Engineer: The target is a Bacillota tRNA-dihydrouridine synthase, possibly just one domain: MVELAQAVEAAGAQAIAVHGRTRTMLYSGVADWDTIRKVKAAVSIPVIANGDVFSGEAALQCQKRSGADLIMLGRGVFGDPWLFQEVAAALAGQATPPRPPLASRVDTAVEQFRLAEQDKGEHIACLEARKHFAWYLRGVPYSGYYKEKISHISTMADILDIAAGVKRDLR

The starting design is a 70-residue minibinder: RDYFDGQENAILVELEPDDDPDVVRVRLYRLVDGVFRLLAAALVASDGTATPIPAEDRVLSYEDGILSLQ

Predicted structure:
Amino acid sequence: MVELAQAVEAAGAQAIAVHGRTRTMLYSGVADWDTIRKVKAAVSIPVIANGDVFSGEAALQCQKRSGADLIMLGRGVFGDPWLFQEVAAALAGQATPPRPPLASRVDTAVEQFRLAEQDKGEHIACLEARKHFAWYLRGVPYSGYYKEKISHISTMADILDIAAGVKRDLR
Amino acid sequence: RDYFDGQENAILVELEPDDDPDVVRVRLYRLVDGVFRLLAAALVASDGTATPIPAEDRVLSYEDGILSLQ
Repeated sequence: MVELAQAVEAAGAQAIAVHGRTRTMLYSGVADWDTIRKVKAAVSIPVIANGDVFSGEAALQCQKRSGADLIMLGRGVFGDPWLFQEVAAALAGQATPPRPPLASRVDTAVEQFRLAEQDKGEHIACLEARKHFAWYLRGVPYSGYYKEKISHISTMADILDIAAGVKRDLR
Repeated sequence: RDYFDGQENAILVELEPDDDPDVVRVRLYRLVDGVFRLLAAALVASDGTATPIPAEDRVLSYEDGILSLQ
């Protein structure tokens, strides 16, 4: 990793982002901050750390342990766009507002899917919603019925029906 | 730190280790219209061999000193 980072700098890159986890390490151990720290010591261009940051506290640990100049948010923002403001506040030493209620979070999800429909068409937007809508419901008690319905989304009407049901039935 | 102020074609390289410890996934981005857009990607082996992979439509935004996947 360090040798590759040095070669990338020599080739003219203006910044390097380094992941502390592979794609399949989601449930194992602690991210490899030591590798990022070694890269930061070996190059003179800005180093960005990515290590599955899912909270403001995780962002602080990432920054402290890696020594990186910047933090990158990846899949942690999927289904949780409020993570950005939590991380920004934590790095600035400030308190974060709590996340909105479930009904508001569902409204945010529907808007994401409406924008995707405008950009990519209904078919692709619905395929994406099968994953992203489920991510919005992570940690929601008694959501299994609606997660099953989400897996079969085919139209924007399906999305709206599920959203209405979730807002009516779940907290 | 505003590392990218006034740099209209800044090049960012992203390094992601693969499950194979001899392989790193490498993504090349260029700063265009205020966001980093993916130009190319490859798997790079420890012997220096690079195997191109399809470049997805992948964009990184930069705000408040934080990069975020779109």

How does it sit?

Analyst: All structures and outcomes here are computed, not measured. Binder strand 1 pairs through backbone hydrogen bonds with the target's Gln14 to His19 stretch, and strand 6 with target Ile71 and Leu73. Mostly nonpolar side chains pack around both pairings.

Engineer: Is S68Q expected to enhance or reduce affinity?

Analyst: It is expected to do neither. On binder strand 6, Ser68 grazes target Leu73 and Phe84. The longer glutamine reaches target Val77, but binder Leu69 loses target Phe78, perhaps offsetting the gain. The start remains the running best.

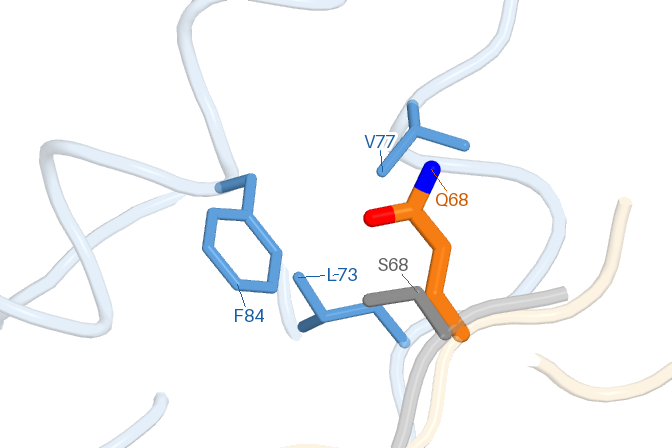
S68Q, with the old side chain gray, the new one orange, and target Leu73, Val77 and Phe84 blue. Dashes in these pictures mark polar contacts in a single prediction; the text goes by what most predictions agree on, which may be fewer bonds.

Engineer: What do I66V and L67I do to affinity?

Analyst: They leave predicted affinity about level, so neither is kept. On strand 6, the shorter Val66 gives up target Val87 and Leu91, while Ile67 adds target Leu70 and preserves the backbone pairing.

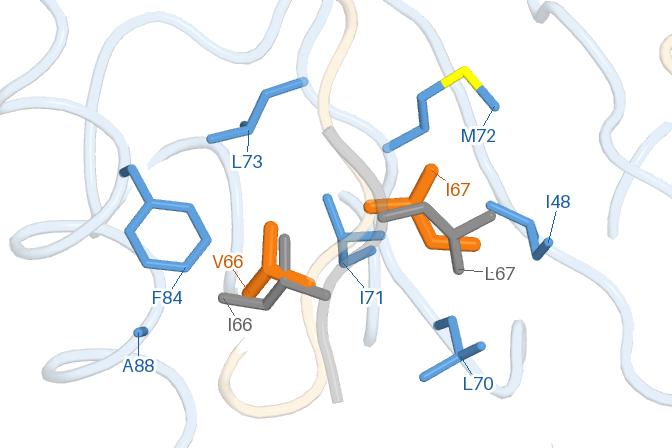
I66V and L67I among target Ile48, Leu70, Met72 and Phe84.

Engineer: Do R25Y and G65L leave binding unchanged?

Analyst: No, predicted binding goes down. Binder Arg25, on strand 2, has no steady contact, and loop residue Gly65 skims target Leu70 and Ile71. The variant cannot be placed reliably. The loop may need glycine's flexibility, but either substitution could be responsible.

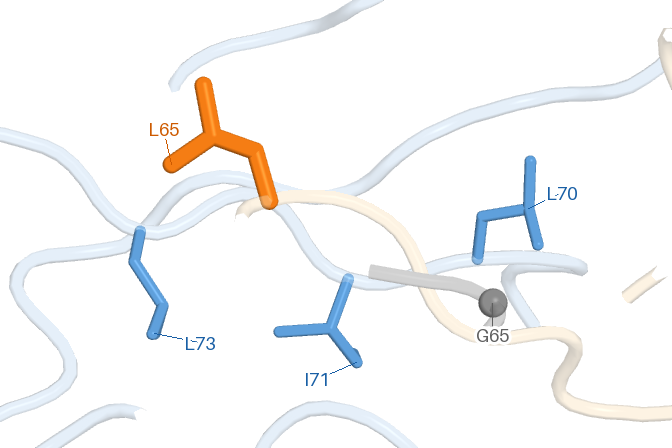
G65L laid onto the earlier design's pose, near target Leu70, Ile71 and Leu73.

Engineer: I only have budget for variants that improve binding. Does D18N with L60F qualify?

Analyst: It doesn't; modelled binding is flat. Binder loop position 18 loses its faint contact with target Thr22. On strand 5, Phe60 rests against target Met72 as leucine does, gaining no new partner.

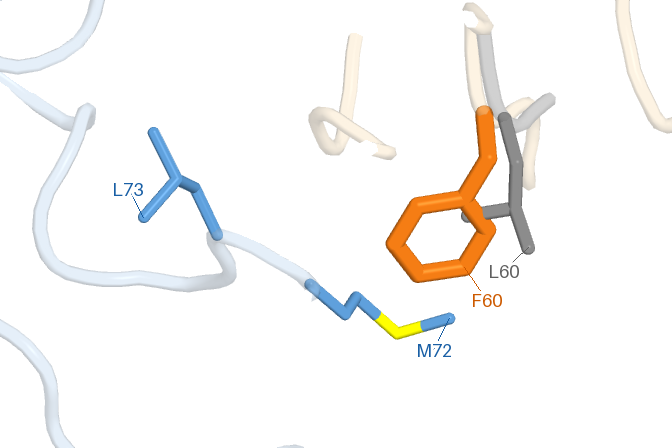
L60F beside target Met72 and Leu73.

Engineer: Would D33R and L60W make the binder better?

Analyst: Probably, yes; predicted binding improves, making this the running best. Trp60 keeps target Met72 and adds Leu73 and Gly74, while binder Leu12 gains target Ile16 and Ala17. Binder loop position 33 has no steady contact before or after. The broad indole ring is a plausible explanation, though this trial doesn't isolate it.

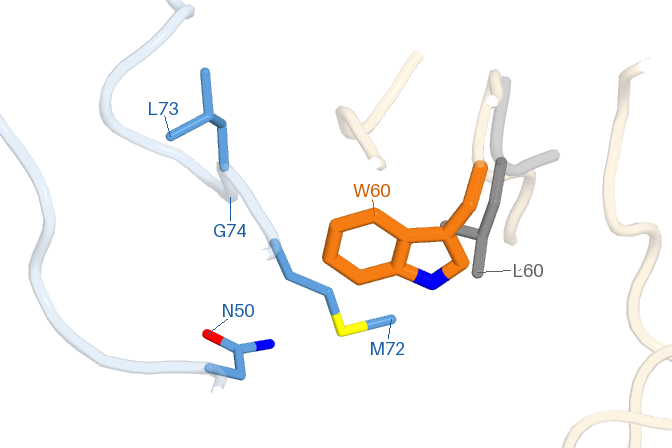
L60W with target Asn50, Met72, Leu73 and Gly74.

Engineer: What consequence do G65A and L69I have for binding?

Analyst: It is predicted to become far weaker. In the running best, strand 6's Leu69 pairs with target Leu73 and lies against Gly74 and Phe78. The variant has no dependable pose, so contacts can't explain the loss. Both trials replacing binder Gly65 lose the pose, which suggests a need for glycine, but each includes another substitution.

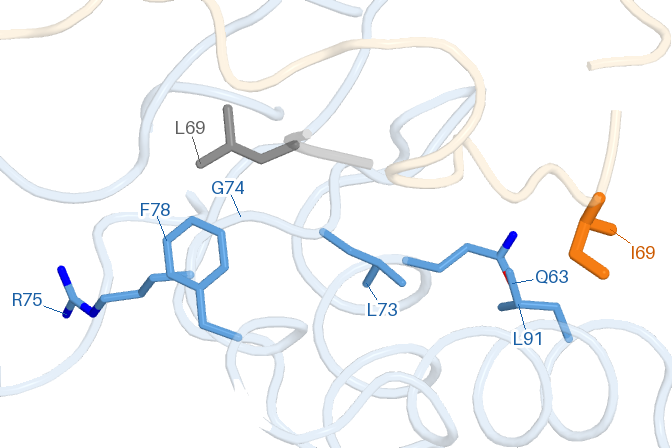
L69I laid onto the earlier design's pose, near target Leu73, Gly74 and Phe78.

Engineer: Is P17N expected to be affinity-enhancing or affinity-reducing?

Analyst: Expected to be reducing. Pro17, on binder strand 1, nestles against target Met1, His19 and Thr22; asparagine retains only Met1. Proline's rigid ring probably fits better, and a new hydrogen bond from binder Glu14 to target Asn50 apparently doesn't compensate.

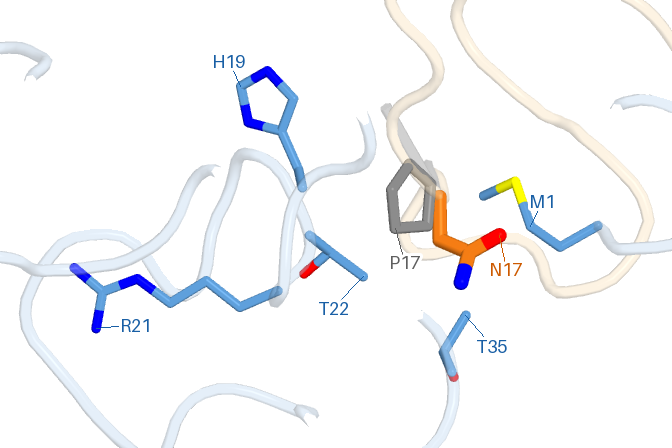
P17N near target Met1, His19 and Thr22.

Engineer: What do I11G and E63R do to affinity?

Analyst: They reduce predicted affinity. On strand 1, Gly11 keeps the backbone bonds to target Gln14 and Ala15 but loses isoleucine's packing against Ala13. Glycine also tends to destabilize strands. On strand 5, binder position 63 contacts target Phe84 either way. This trial alone can't apportion the loss.

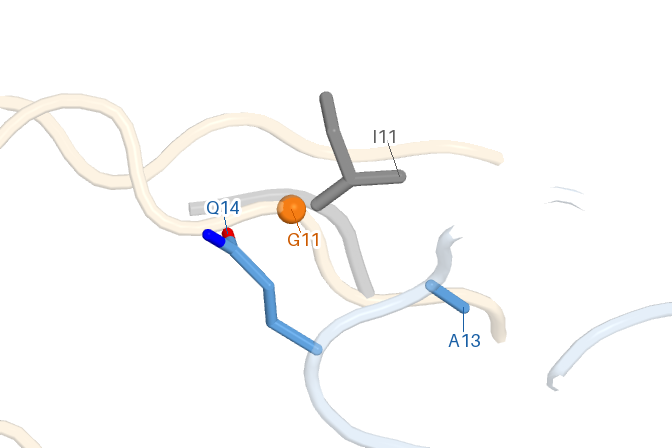
I11G beside target Ala13 and Gln14.

Engineer: Do Y3H and R27Y leave binding unchanged?

Analyst: No, computed binding falls. Binder loop residue Tyr3 contacts target Pro46, Asp69 and Leu70; histidine loses Asp69, including a hydrogen bond. On strand 2, Tyr27 removes a positive charge near target Arg23 but only brushes it. The lost bond may outweigh any relief from repulsion.

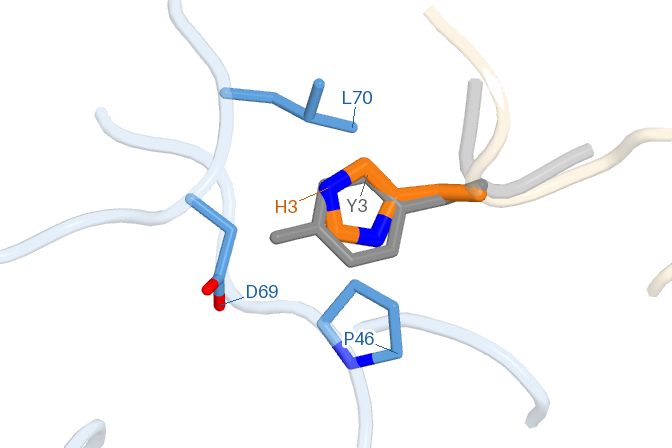
Y3H with target Pro46, Asp69 and Leu70.

Engineer: Does L67A qualify for my budget?

Analyst: It doesn't; predicted binding drops sharply. Ala67 keeps strand 6's backbone bonds and its contact with target Met72, but cannot reach Ile48. Binder Tyr3 also loses its hydrogen bond, and binder Leu12 some packing. Strand pairing seems to need nonpolar bulk here.

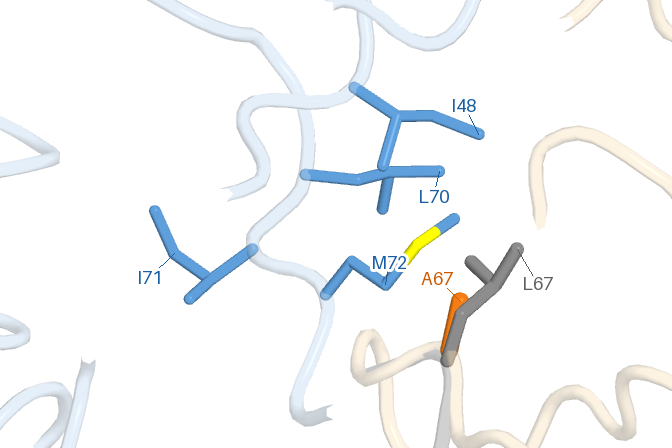
L67A among target Ile48, Leu70, Ile71 and Met72.

Engineer: Would E16R and L69H make the binder better?

Analyst: Probably not; the prediction looks worse. On strand 1, Arg16 trades packing against target Arg23 for a hydrogen bond to the backbone of target Arg21. His69 keeps leucine's contacts, while binder Ile66 loses target Leu91. Positive charge near Arg23, or a polar ring beside target Phe78, could be the cost.

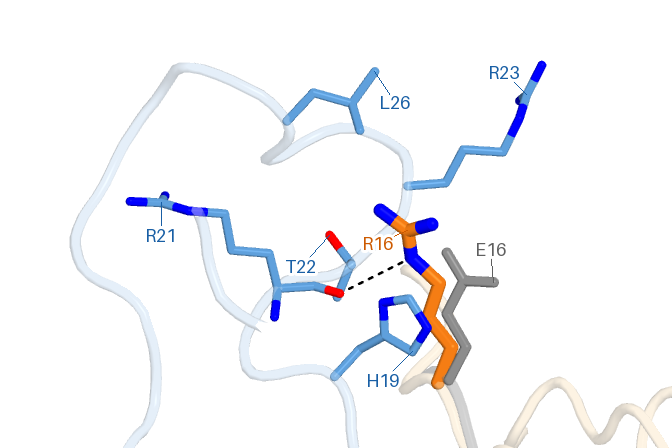
E16R near target His19, Arg21 and Arg23.

Engineer: What consequence does E16S have for binding?

Analyst: Essentially none is predicted, and it isn't kept. Serine gives up glutamate's packing against target His19 and Arg23, and binder Glu14 loses His19 too. New contacts from binder Pro17 to target Arg21 and binder Val44 to target Leu4 may compensate.

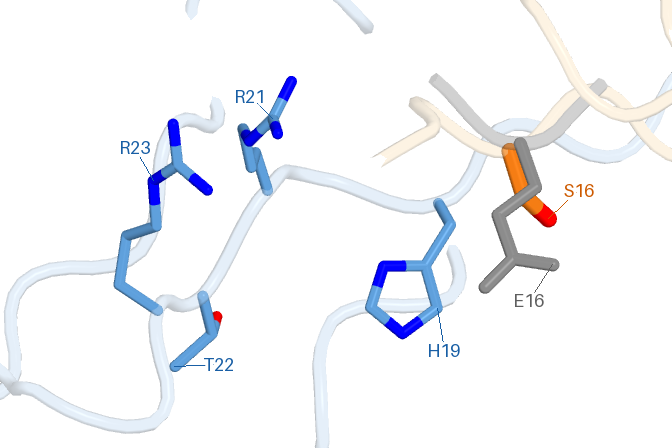
E16S near target His19, Arg21, Thr22 and Arg23.

Engineer: Is E63R alone expected to enhance or reduce affinity?

Analyst: It is expected to enhance it, and joins the running best. Both side chains lie against target Phe84, so the contacts don't explain the gain, though arginine could form a cation–π interaction with that ring. This also implicates I11G in the earlier paired loss.

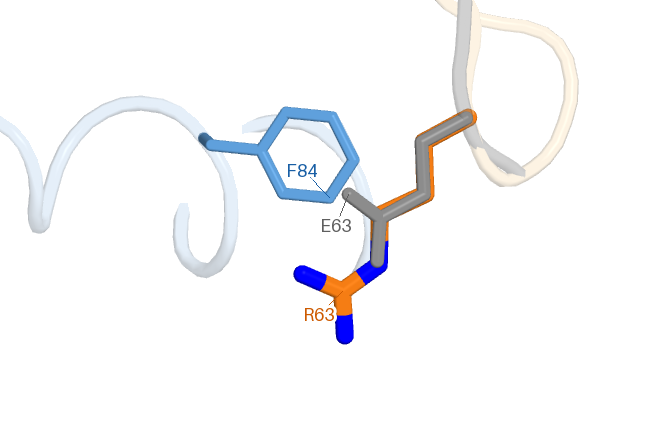
E63R beside target Phe84.

Engineer: What do Q7V and S68Q do to affinity?

Analyst: They raise predicted affinity, and both carry forward. Binder loop position 7 loses a glancing contact with target Gln14, while Gln68 settles against target Val77, which serine only grazes. S68Q alone is neutral in the starting design, so the gain may depend on Val7 or the intervening substitutions.

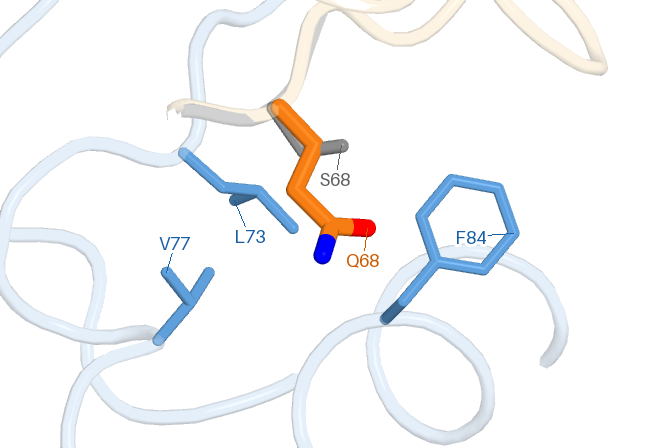
S68Q with target Leu73, Val77 and Phe84.

Engineer: Do L15F and D18E leave binding unchanged?

Analyst: Yes, predicted binding is about the same, so the running best stands. On strand 1, Leu15 contacts target Met1, Leu4, Ala5 and Ile16. Phenylalanine adds Val8 without evident benefit, and binder Glu18 only skims target Thr22 and Arg23.

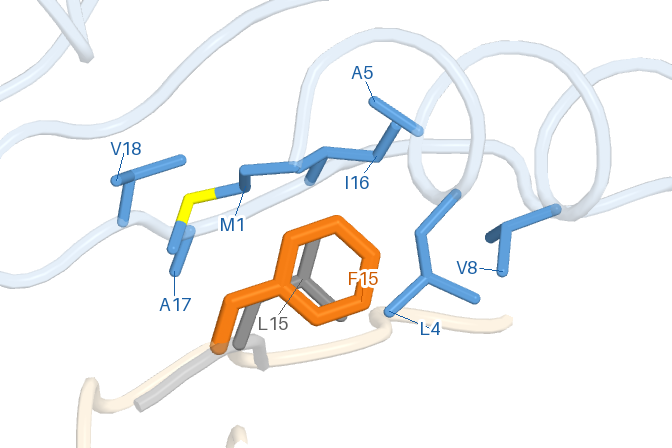
L15F among target Met1, Leu4, Ala5, Val8 and Ile16.

Engineer: Does L15I earn a place in my budget?

Analyst: It doesn't; modelled binding is flat. Isoleucine loses target Ala5 and Ile16 but keeps Met1, Leu4 and the backbone pairing. This position seems to tolerate several large nonpolar shapes.

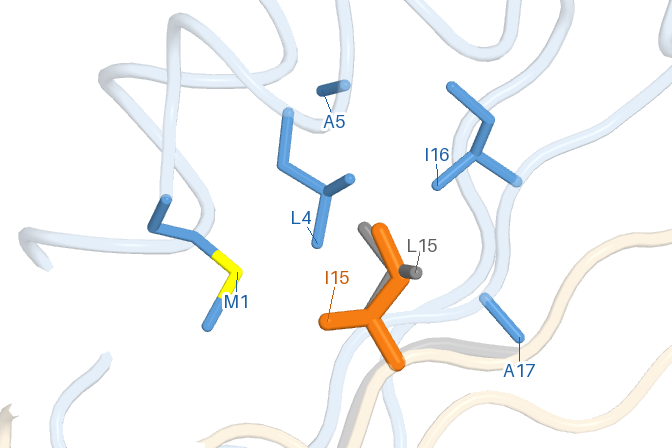
L15I near target Met1, Leu4, Ala5 and Ile16.

Engineer: Which design is best overall?

Analyst: The one carrying Q7V, D33R, L60W, E63R and S68Q, predicted to bind far better than the start, with a confidently modelled interface: RDYFDGVENAILVELEPDDDPDVVRVRLYRLVRGVFRLLAAALVASDGTATPIPAEDRVWSYRDGILQLQ

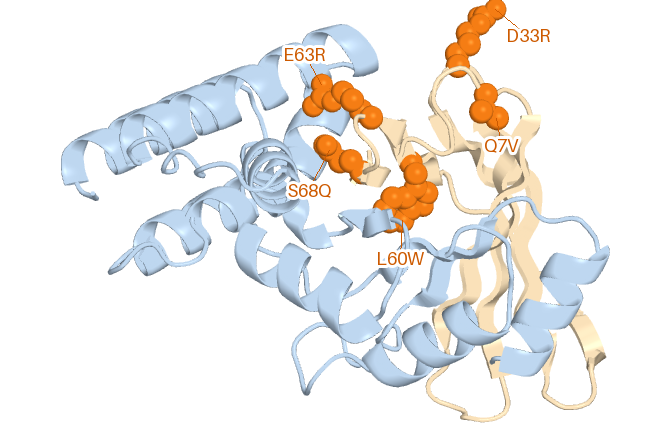
The final complex, target pale blue and binder pale orange, with side chains that differ from the start as orange spheres.

Engineer: What does this target want from a binder?

Analyst: The predictions favor backbone pairing through binder strands 1 and 6, supported by nonpolar side chains: Ile11 against target Ala13, a large residue at 15, and especially leucine or isoleucine at 67 reaching target Ile48. They favor binder Pro17 by target His19 and Thr22, and binder Arg63 against target Phe84. With less certainty, because the evidence comes from paired substitutions, they favor Trp60, Gln68, Tyr3 and Leu69 on the binder. They argue against shrinking Leu67 to alanine or putting asparagine at 17, probably against glycine at 11, and tentatively against replacing Gly65.